A valine on a helix stands out in this site on the Response regulatory domain-containing protein from Bacteroidota, with several side chains of the starting minibinder converging on it. All structures and binding effects described here are model predictions, and experiments might show otherwise.

Target: MSNKDILVIDDSNTNLVLLESLFKSNGYRVSSSTNGREGLESVSKNIPDLIYLDLKMPEVDGFDFIKELRKNKDYKDIPVVILSAISDRETIIRSIELGVVEYLTKPLDIEKIIQLTKNILSR

Starting binder: SKEEEKAFEKAAEILVRAIIKRFDPEEAQQLIQVLKYYYRQIKEQGQSPDSLIEFIELLVERHDDEELREAAKTGKKIFKRIEKSQ

The predicted pose of the binder on its target:
Amino acid sequence: MSNKDILVIDDSNTNLVLLESLFKSNGYRVSSSTNGREGLESVSKNIPDLIYLDLKMPEVDGFDFIKELRKNKDYKDIPVVILSAISDRETIIRSIELGVVEYLTKPLDIEKIIQLTKNILSR
Amino acid sequence: SKEEEKAFEKAAEILVRAIIKRFDPEEAQQLIQVLKYYYRQIKEQGQSPDSLIEFIELLVERHDDEELREAAKTGKKIFKRIEKSQ
């Protein structure tokens, strides 16, 4: 089993089940949160090695989560991958400007997500 | 064996039907892709069905639905039997 921790933040229980299952089956430890506030609490309890983040969530959207994450020196370098149904160029560019490692559009490509995760965490 | 493969496919079919009933088409398609992924890992990579069973259990836990729960019980029983015969 890997010693790497992945945090998945998505307001869809279906997406959480999918990602949690896939990452656990590939040897990662996985935490999940249904919104940005819970996501920030999870980070404060256990700093993950990688965050998968949905942009559209109630209360605290994905961009607000990233901005809050960056305010804390201990969390600002955690790699973030965005998963979003939004595919417009402006949203993708804004994500890159906030320093996310990758932007993936839904529907999810399972093999691509697994390979990307291995690449990011093998550094 | 051919009998084990047929039982596996039947269990998968029952799960797919329950998934299609419970989830909207886009969600169902994603979940079915995960089932196909685990099936390939078992068949092509020789992995045990443990991850598939855990996926099904997590799905039932997060989506309180009687028909899905019944399909999961049937599928888990068959998958565990296939594991022992390997």

That valine, target V17, faces binder helix 3. Binder helix 2 runs past target T14, L18, S21 and L22 and reaches I110 and I114. The best design so far is called the incumbent, and all mutations are in the binder.

## Variant 1

R17->K/K80->E changes helices 1 and 4, at residues with no lasting target contact. Compared with the starting design, it produces about equivalent predicted binding. The new side chains also stay off the target, which probably explains the tolerance.

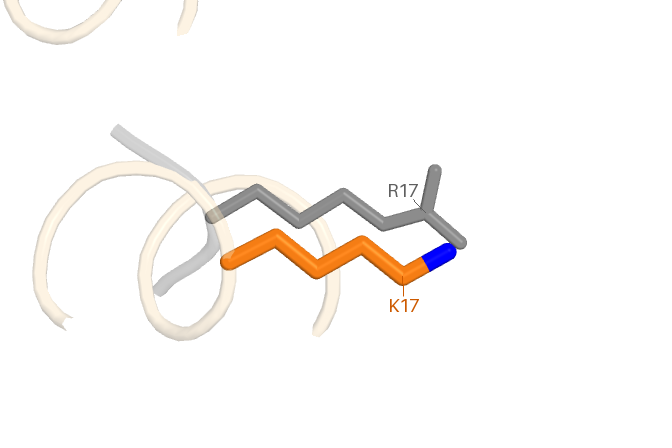
R17->K has no target residue near enough to draw; in all close-ups the old side chain is gray, the new one orange and target residues blue. The close-ups each come from a single predicted structure, whose polar contacts are dashed; the description keeps to bonds found in a majority of the models.

## Variant 2

F55->H/R62->V acts on helix 3, where both residues lie against target V17, F55 also meets S21, and R62 forms a salt bridge with target E20. Once the pair is introduced, the predicted interaction weakens sharply. No reliable bound arrangement emerges. Histidine is more polar than phenylalanine and valine cannot pair with a carboxylate, so either could be responsible.

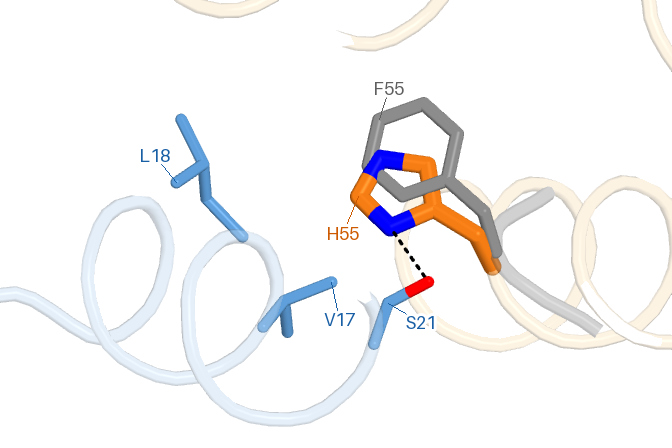
F55->H is shown with target V17, L18 and S21.

## Variant 3

The binder is altered by E27->D/H63->F. E27 in helix 2 and H63 in a loop both hydrogen-bond to target T14, and H63 also touches N13. The modelled grip is thereby tightened. D27 keeps its hydrogen bond, while F63 gives up that of histidine and extends to target V17. Added nonpolar cover is a plausible cause, though neither mutation is tested alone. Both are carried forward.

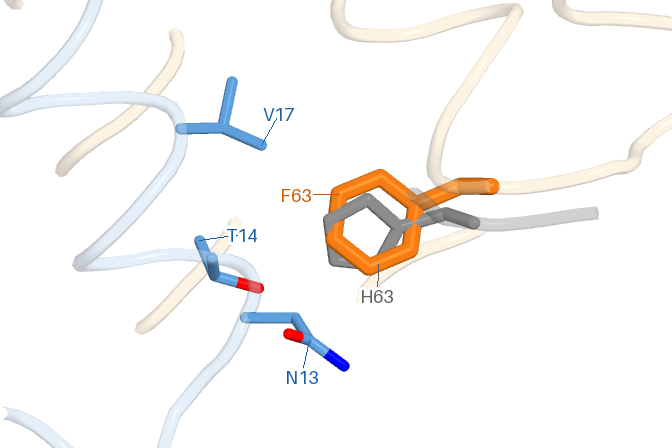
H63->F is shown with target N13, T14 and V17.

## Variant 4

Y38->H/I42->V changes helix 2, where Y38 hydrogen-bonds to target S21 and S25 and I42 makes no stable contact. Against the incumbent, it produces looser predicted binding. H38 holds S21 but not S25. Binder Y37 gains a hydrogen bond to target N26, but binder V34 leaves I110 and binder R40 loses its salt bridge to E111. These losses may outweigh the gains.

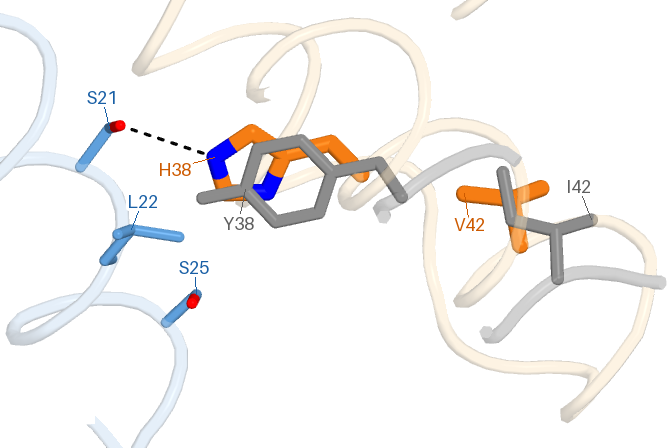
Y38->H/I42->V is shown with target S21, L22 and S25.

## Variant 5

In F55->L/F63->W, both original rings touch target V17, with F55 also on S21 and F63 on N13 and T14. With these mutations, the computed interaction weakens. W63 keeps the same partners, but L55 retains only S21, and binder L59 also slips off V17. Thinner cover of the valine is the likely cost.

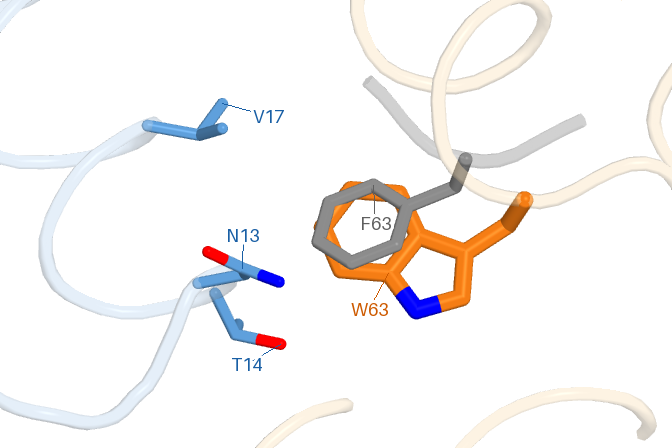
F63->W is shown with target N13, T14 and V17.

## Variant 6

The binder receives V16->A/V34->M/Y38->H/I42->V. V34 contacts target L18 and I110, Y38 bonds to S21 and S25, and the other two lie off the interface. The predicted grip stays about as it was. M34 keeps both partners and adds target L22. Since Y38->H/I42->V alone is unfavorable, the longer nonpolar side chain may compensate, although V16->A could contribute. The incumbent is retained.

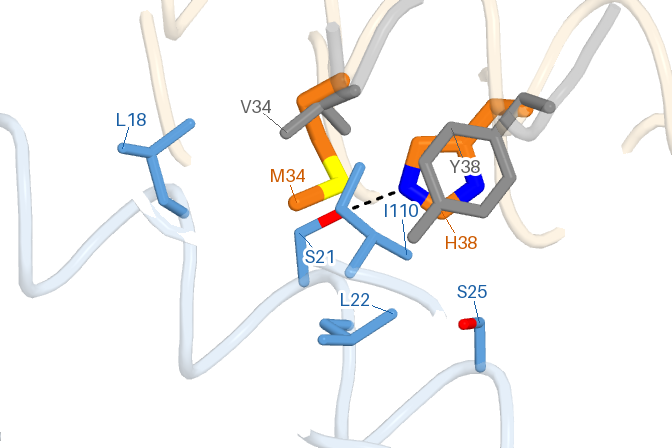
V34->M/Y38->H is shown with target L18, S21, L22, S25 and I110.

## Variant 7

Y37->W/Y38->T replaces adjacent tyrosines: Y37 rests on target L22, I110 and I114, and Y38 bonds to S21 and S25. Relative to the incumbent, it produces much looser predicted binding. W37 keeps those nonpolar partners and adds a hydrogen bond to target E111, whereas T38 loses touch with the target. Threonine is probably too short, though the bulkier tryptophan may share the blame.

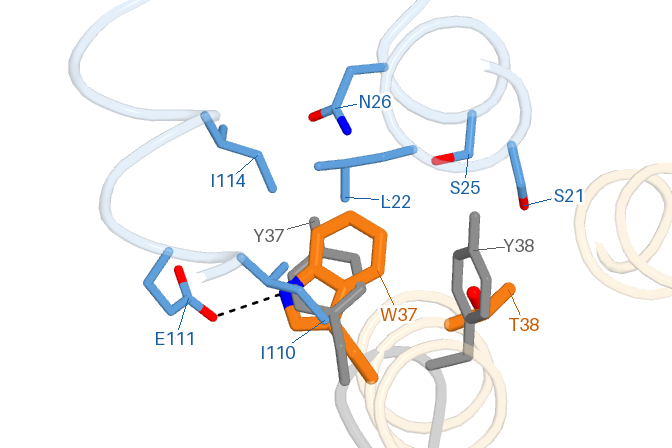
Y37->W/Y38->T is shown with target S21, L22, S25, N26, I110, E111 and I114.

## Variant 8

F55->Y/L59->K changes two helix 3 residues that cover target V17. Once it is introduced, the modelled interaction weakens greatly, and the binder cannot be placed with confidence. Bringing a hydroxyl and a charge to a nonpolar patch probably carries a cost in shedding water.

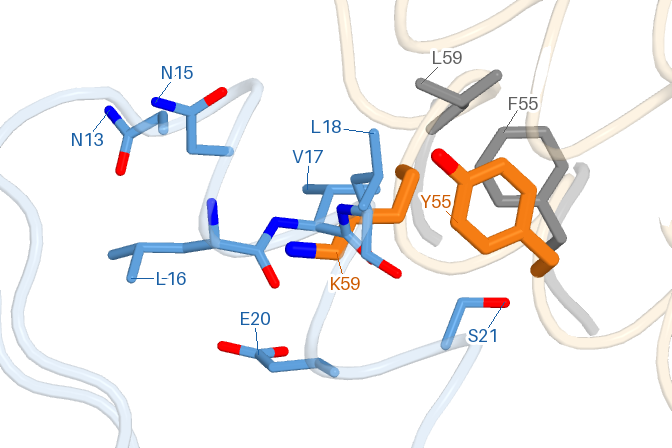
F55->Y/L59->K, overlaid on the earlier design's pose, is shown with target N13, N15, L16, V17, L18, E20 and S21.

## Variant 9

Helix 2 is altered by Q30->G/Y37->V, where Q30 touches target L108 and Y37 spans L22, I110 and I114. The expected grip is thereby loosened severely, with no dependable model of the complex. Both replacements are smaller and favor helices less, so lost packing and a less stable helix are both possible.

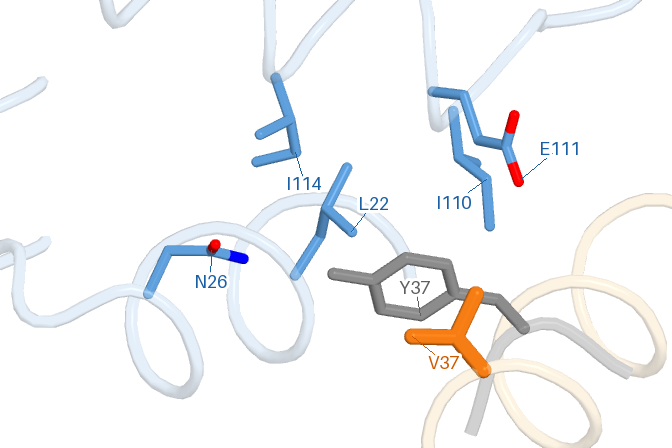
Y37->V is shown with target L22, N26, I110, E111 and I114.

## Variant 10

Of the residues changed by I20->R/Y38->H/P49->A/I56->S, only Y38 engages the target, at S21 and S25. Compared with the incumbent, the set produces tighter predicted binding. H38 bonds to S21 alone, binder Y37 gains a hydrogen bond to N26, and binder L58 adds E20 and S21. The same gains accompany the weaker prediction for variant 4, so they do not explain the result. Here the binder's R40 keeps its bridge to E111, and the remote mutations may adjust the fold. All four are carried forward.

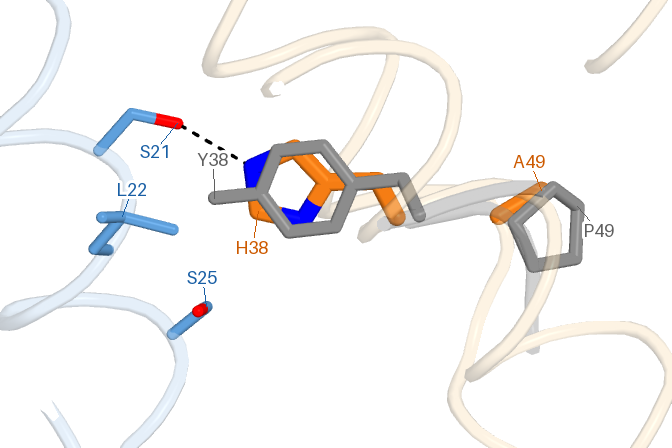
Y38->H/P49->A is shown with target S21, L22 and S25.

## Variant 11

V34->L/R40->Y/F55->S/F63->Q replaces residues that respectively contact target L18, E111, V17 with S21, and N13. After these changes, the predicted interaction weakens greatly. L34 moves to S21, S55 hydrogen-bonds to S21 but leaves V17, and Y40 and Q63 find no lasting partner. The new hydrogen bond apparently cannot repay the lost packing and salt bridge.

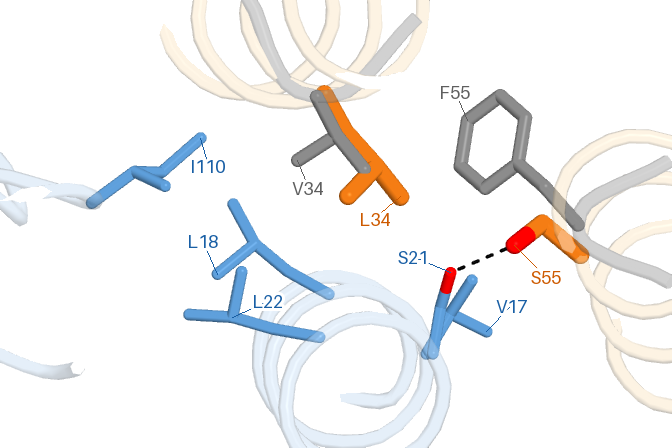
V34->L/F55->S is shown with target V17, L18, S21, L22 and I110.

## Variant 12

The binder is altered by Y37->A/L59->M. Y37 covers target L22, I110 and I114 and bonds to N26, while L59 touches V17. The computed grip is thereby loosened greatly. A37 reaches none of these, and M59 only grazes V17. The vacated hydrophobic patch is the likelier cause, consistent with variant 9, though neither variant isolates position 37.

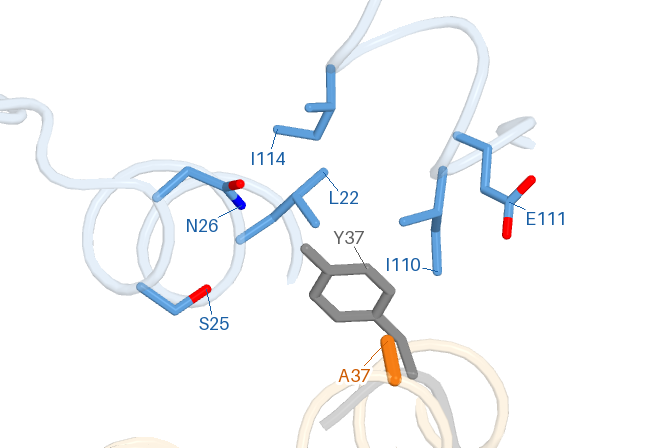
Y37->A is shown with target L22, S25, N26, I110, E111 and I114.

## Variant 13

D24->S/K80->E changes a loop residue and a helix 4 residue, both clear of the target. Against the incumbent, it produces roughly equivalent predicted binding. Neither replacement gains a contact, and the pair is not kept.

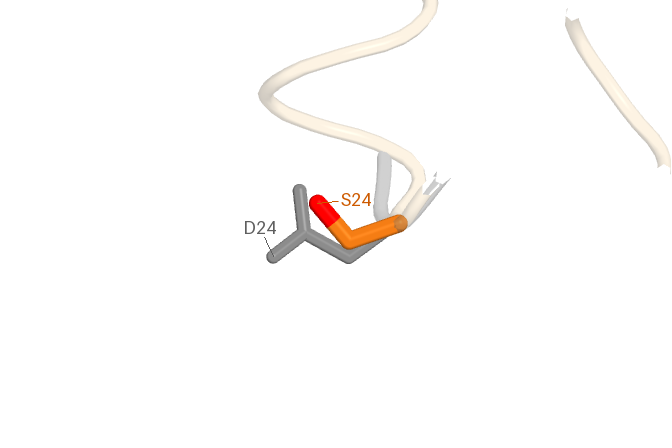
D24->S is shown with no target residue close enough to draw.

## Variant 14

E54->D/V60->I changes two helix 3 residues without persistent target contacts. Once it is introduced, the predicted interaction strengthens. D54 forms a salt bridge with target K24, while I60 stays off the interface. Binder Q30 gains contacts with L18 and P107 and a hydrogen bond to the L108 backbone, although the R40 bridge to E111 and the L59 contact with V17 lapse. The shorter acid may hold its charge in a better position, but isoleucine could also shift the helices. Both are carried forward.

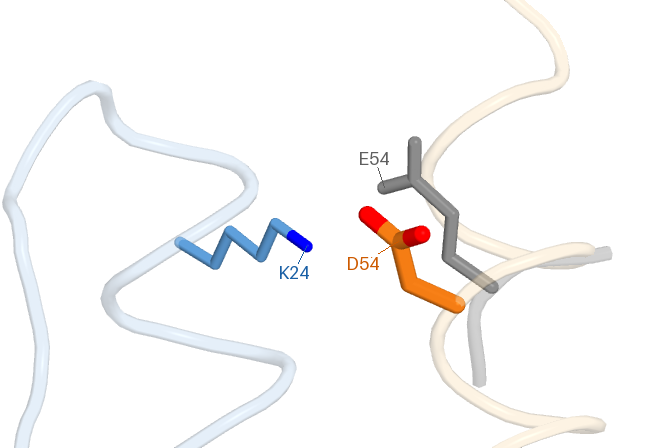
E54->D is shown with target K24.

## Variant 15

The binder receives R62->M/F63->Y. R62 lies along target N13, L16 and V17, hydrogen-bonds to N13 and S32 and pairs with E20, while F63 touches N13 and V17. The modelled grip is loosened sharply. M62 preserves the packing but loses the salt bridge and side-chain hydrogen bonds, while Y63 adds bonds to N13 and T14. Together with variant 2, this suggests that arginine's charged tip matters beyond its bulk.

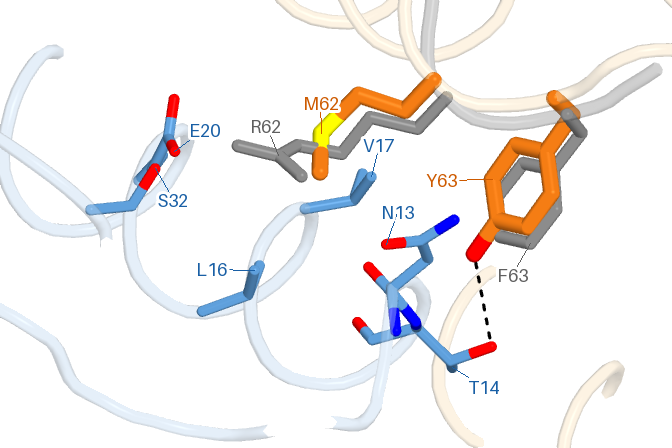
R62->M/F63->Y is shown with target N13, T14, L16, V17, E20 and S32.

## Variant 16

In Q33->L/D50->Q, Q33 of helix 2 only brushes target I110, and D50 of helix 3 has no regular partner. Compared with the incumbent, the pair produces similar predicted binding. L33 remains peripheral and Q50 makes no contact. Binder Q30 loses P107 and its bond to L108, suggesting that these contribute modestly. The incumbent stays.

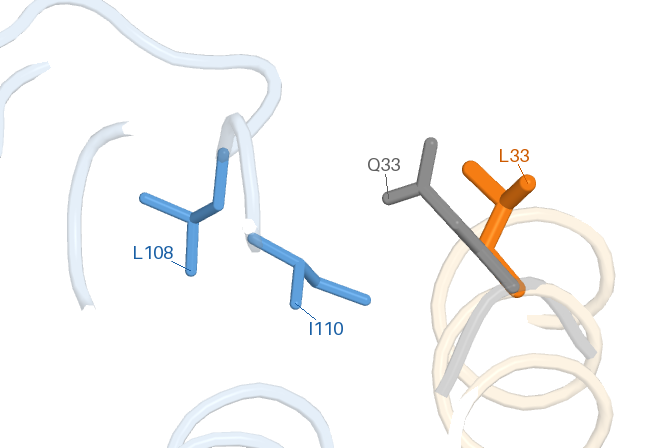
Q33->L is shown with target L108 and I110.

## Variant 17

Y37->W/F55->S/L58->E/F63->Y changes the tyrosine over target L22, I110 and I114 and three residues around V17, of which L58 also touches E20. Once these are introduced, the predicted interaction weakens drastically, leaving no trustworthy binding geometry. S55 would uncover V17 and E58 could repel target E20, but the individual effects cannot be separated.

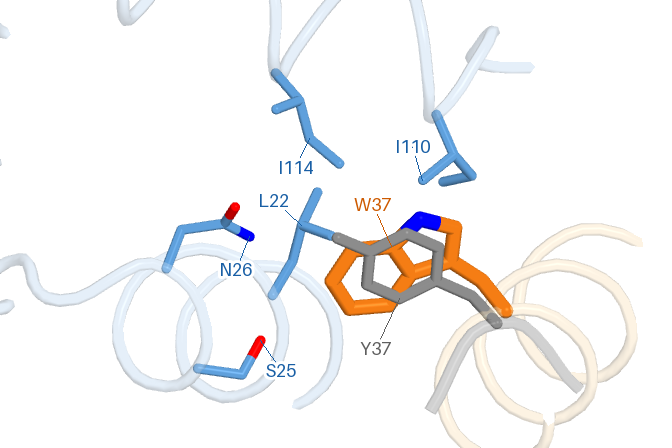
Y37->W is shown with target L22, S25, N26, I110 and I114.

## What the target favors

The best design is variant 14, which carries I20->R/E27->D/Y38->H/P49->A/E54->D/I56->S/V60->I/H63->F. It has a confidently modelled interface and is predicted to bind far better than the starting design.

Final binder: SKEEEKAFEKAAEILVRAIRKRFDPEDAQQLIQVLKYHYRQIKEQGQSADSLIDFSELLIERFDDEELREAAKTGKKIFKRIEKSQ

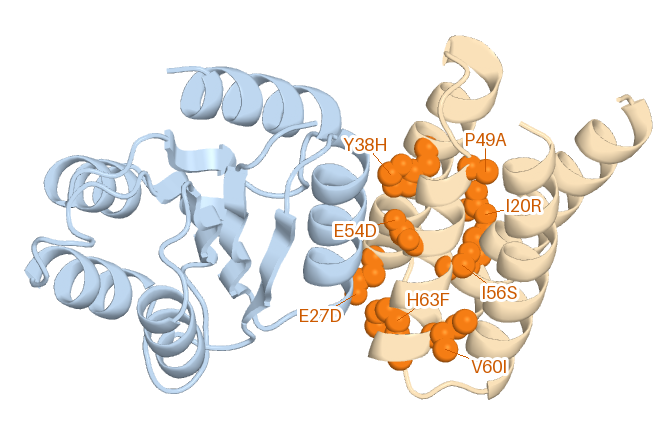
The final complex shows the target in pale blue and the binder in pale orange, with side chains that differ from the start as orange spheres.

The predictions favor nonpolar cover of two patches. Target V17 is enclosed by binder L31, F55, L58 and F63 and the stem of R62. Target L18, L22, I110 and I114 are served by a nonpolar residue at binder position 34 and a large ring at 37, where tyrosine can also bond to target N26.

Around these patches, the models favor matched polar partners: binder R62 for target E20, N13 and S32, binder D54 for target K24, and histidine or tyrosine at binder position 38 for target S21. Binder D27 and Q30 line the edge at target T14 and L108.

They disfavor designs that shrink position 37, place threonine at 38, remove the arginine at 62, or put smaller or more polar residues at 55. Because the mutations come in groups, these preferences are inferences from combinations rather than isolated effects.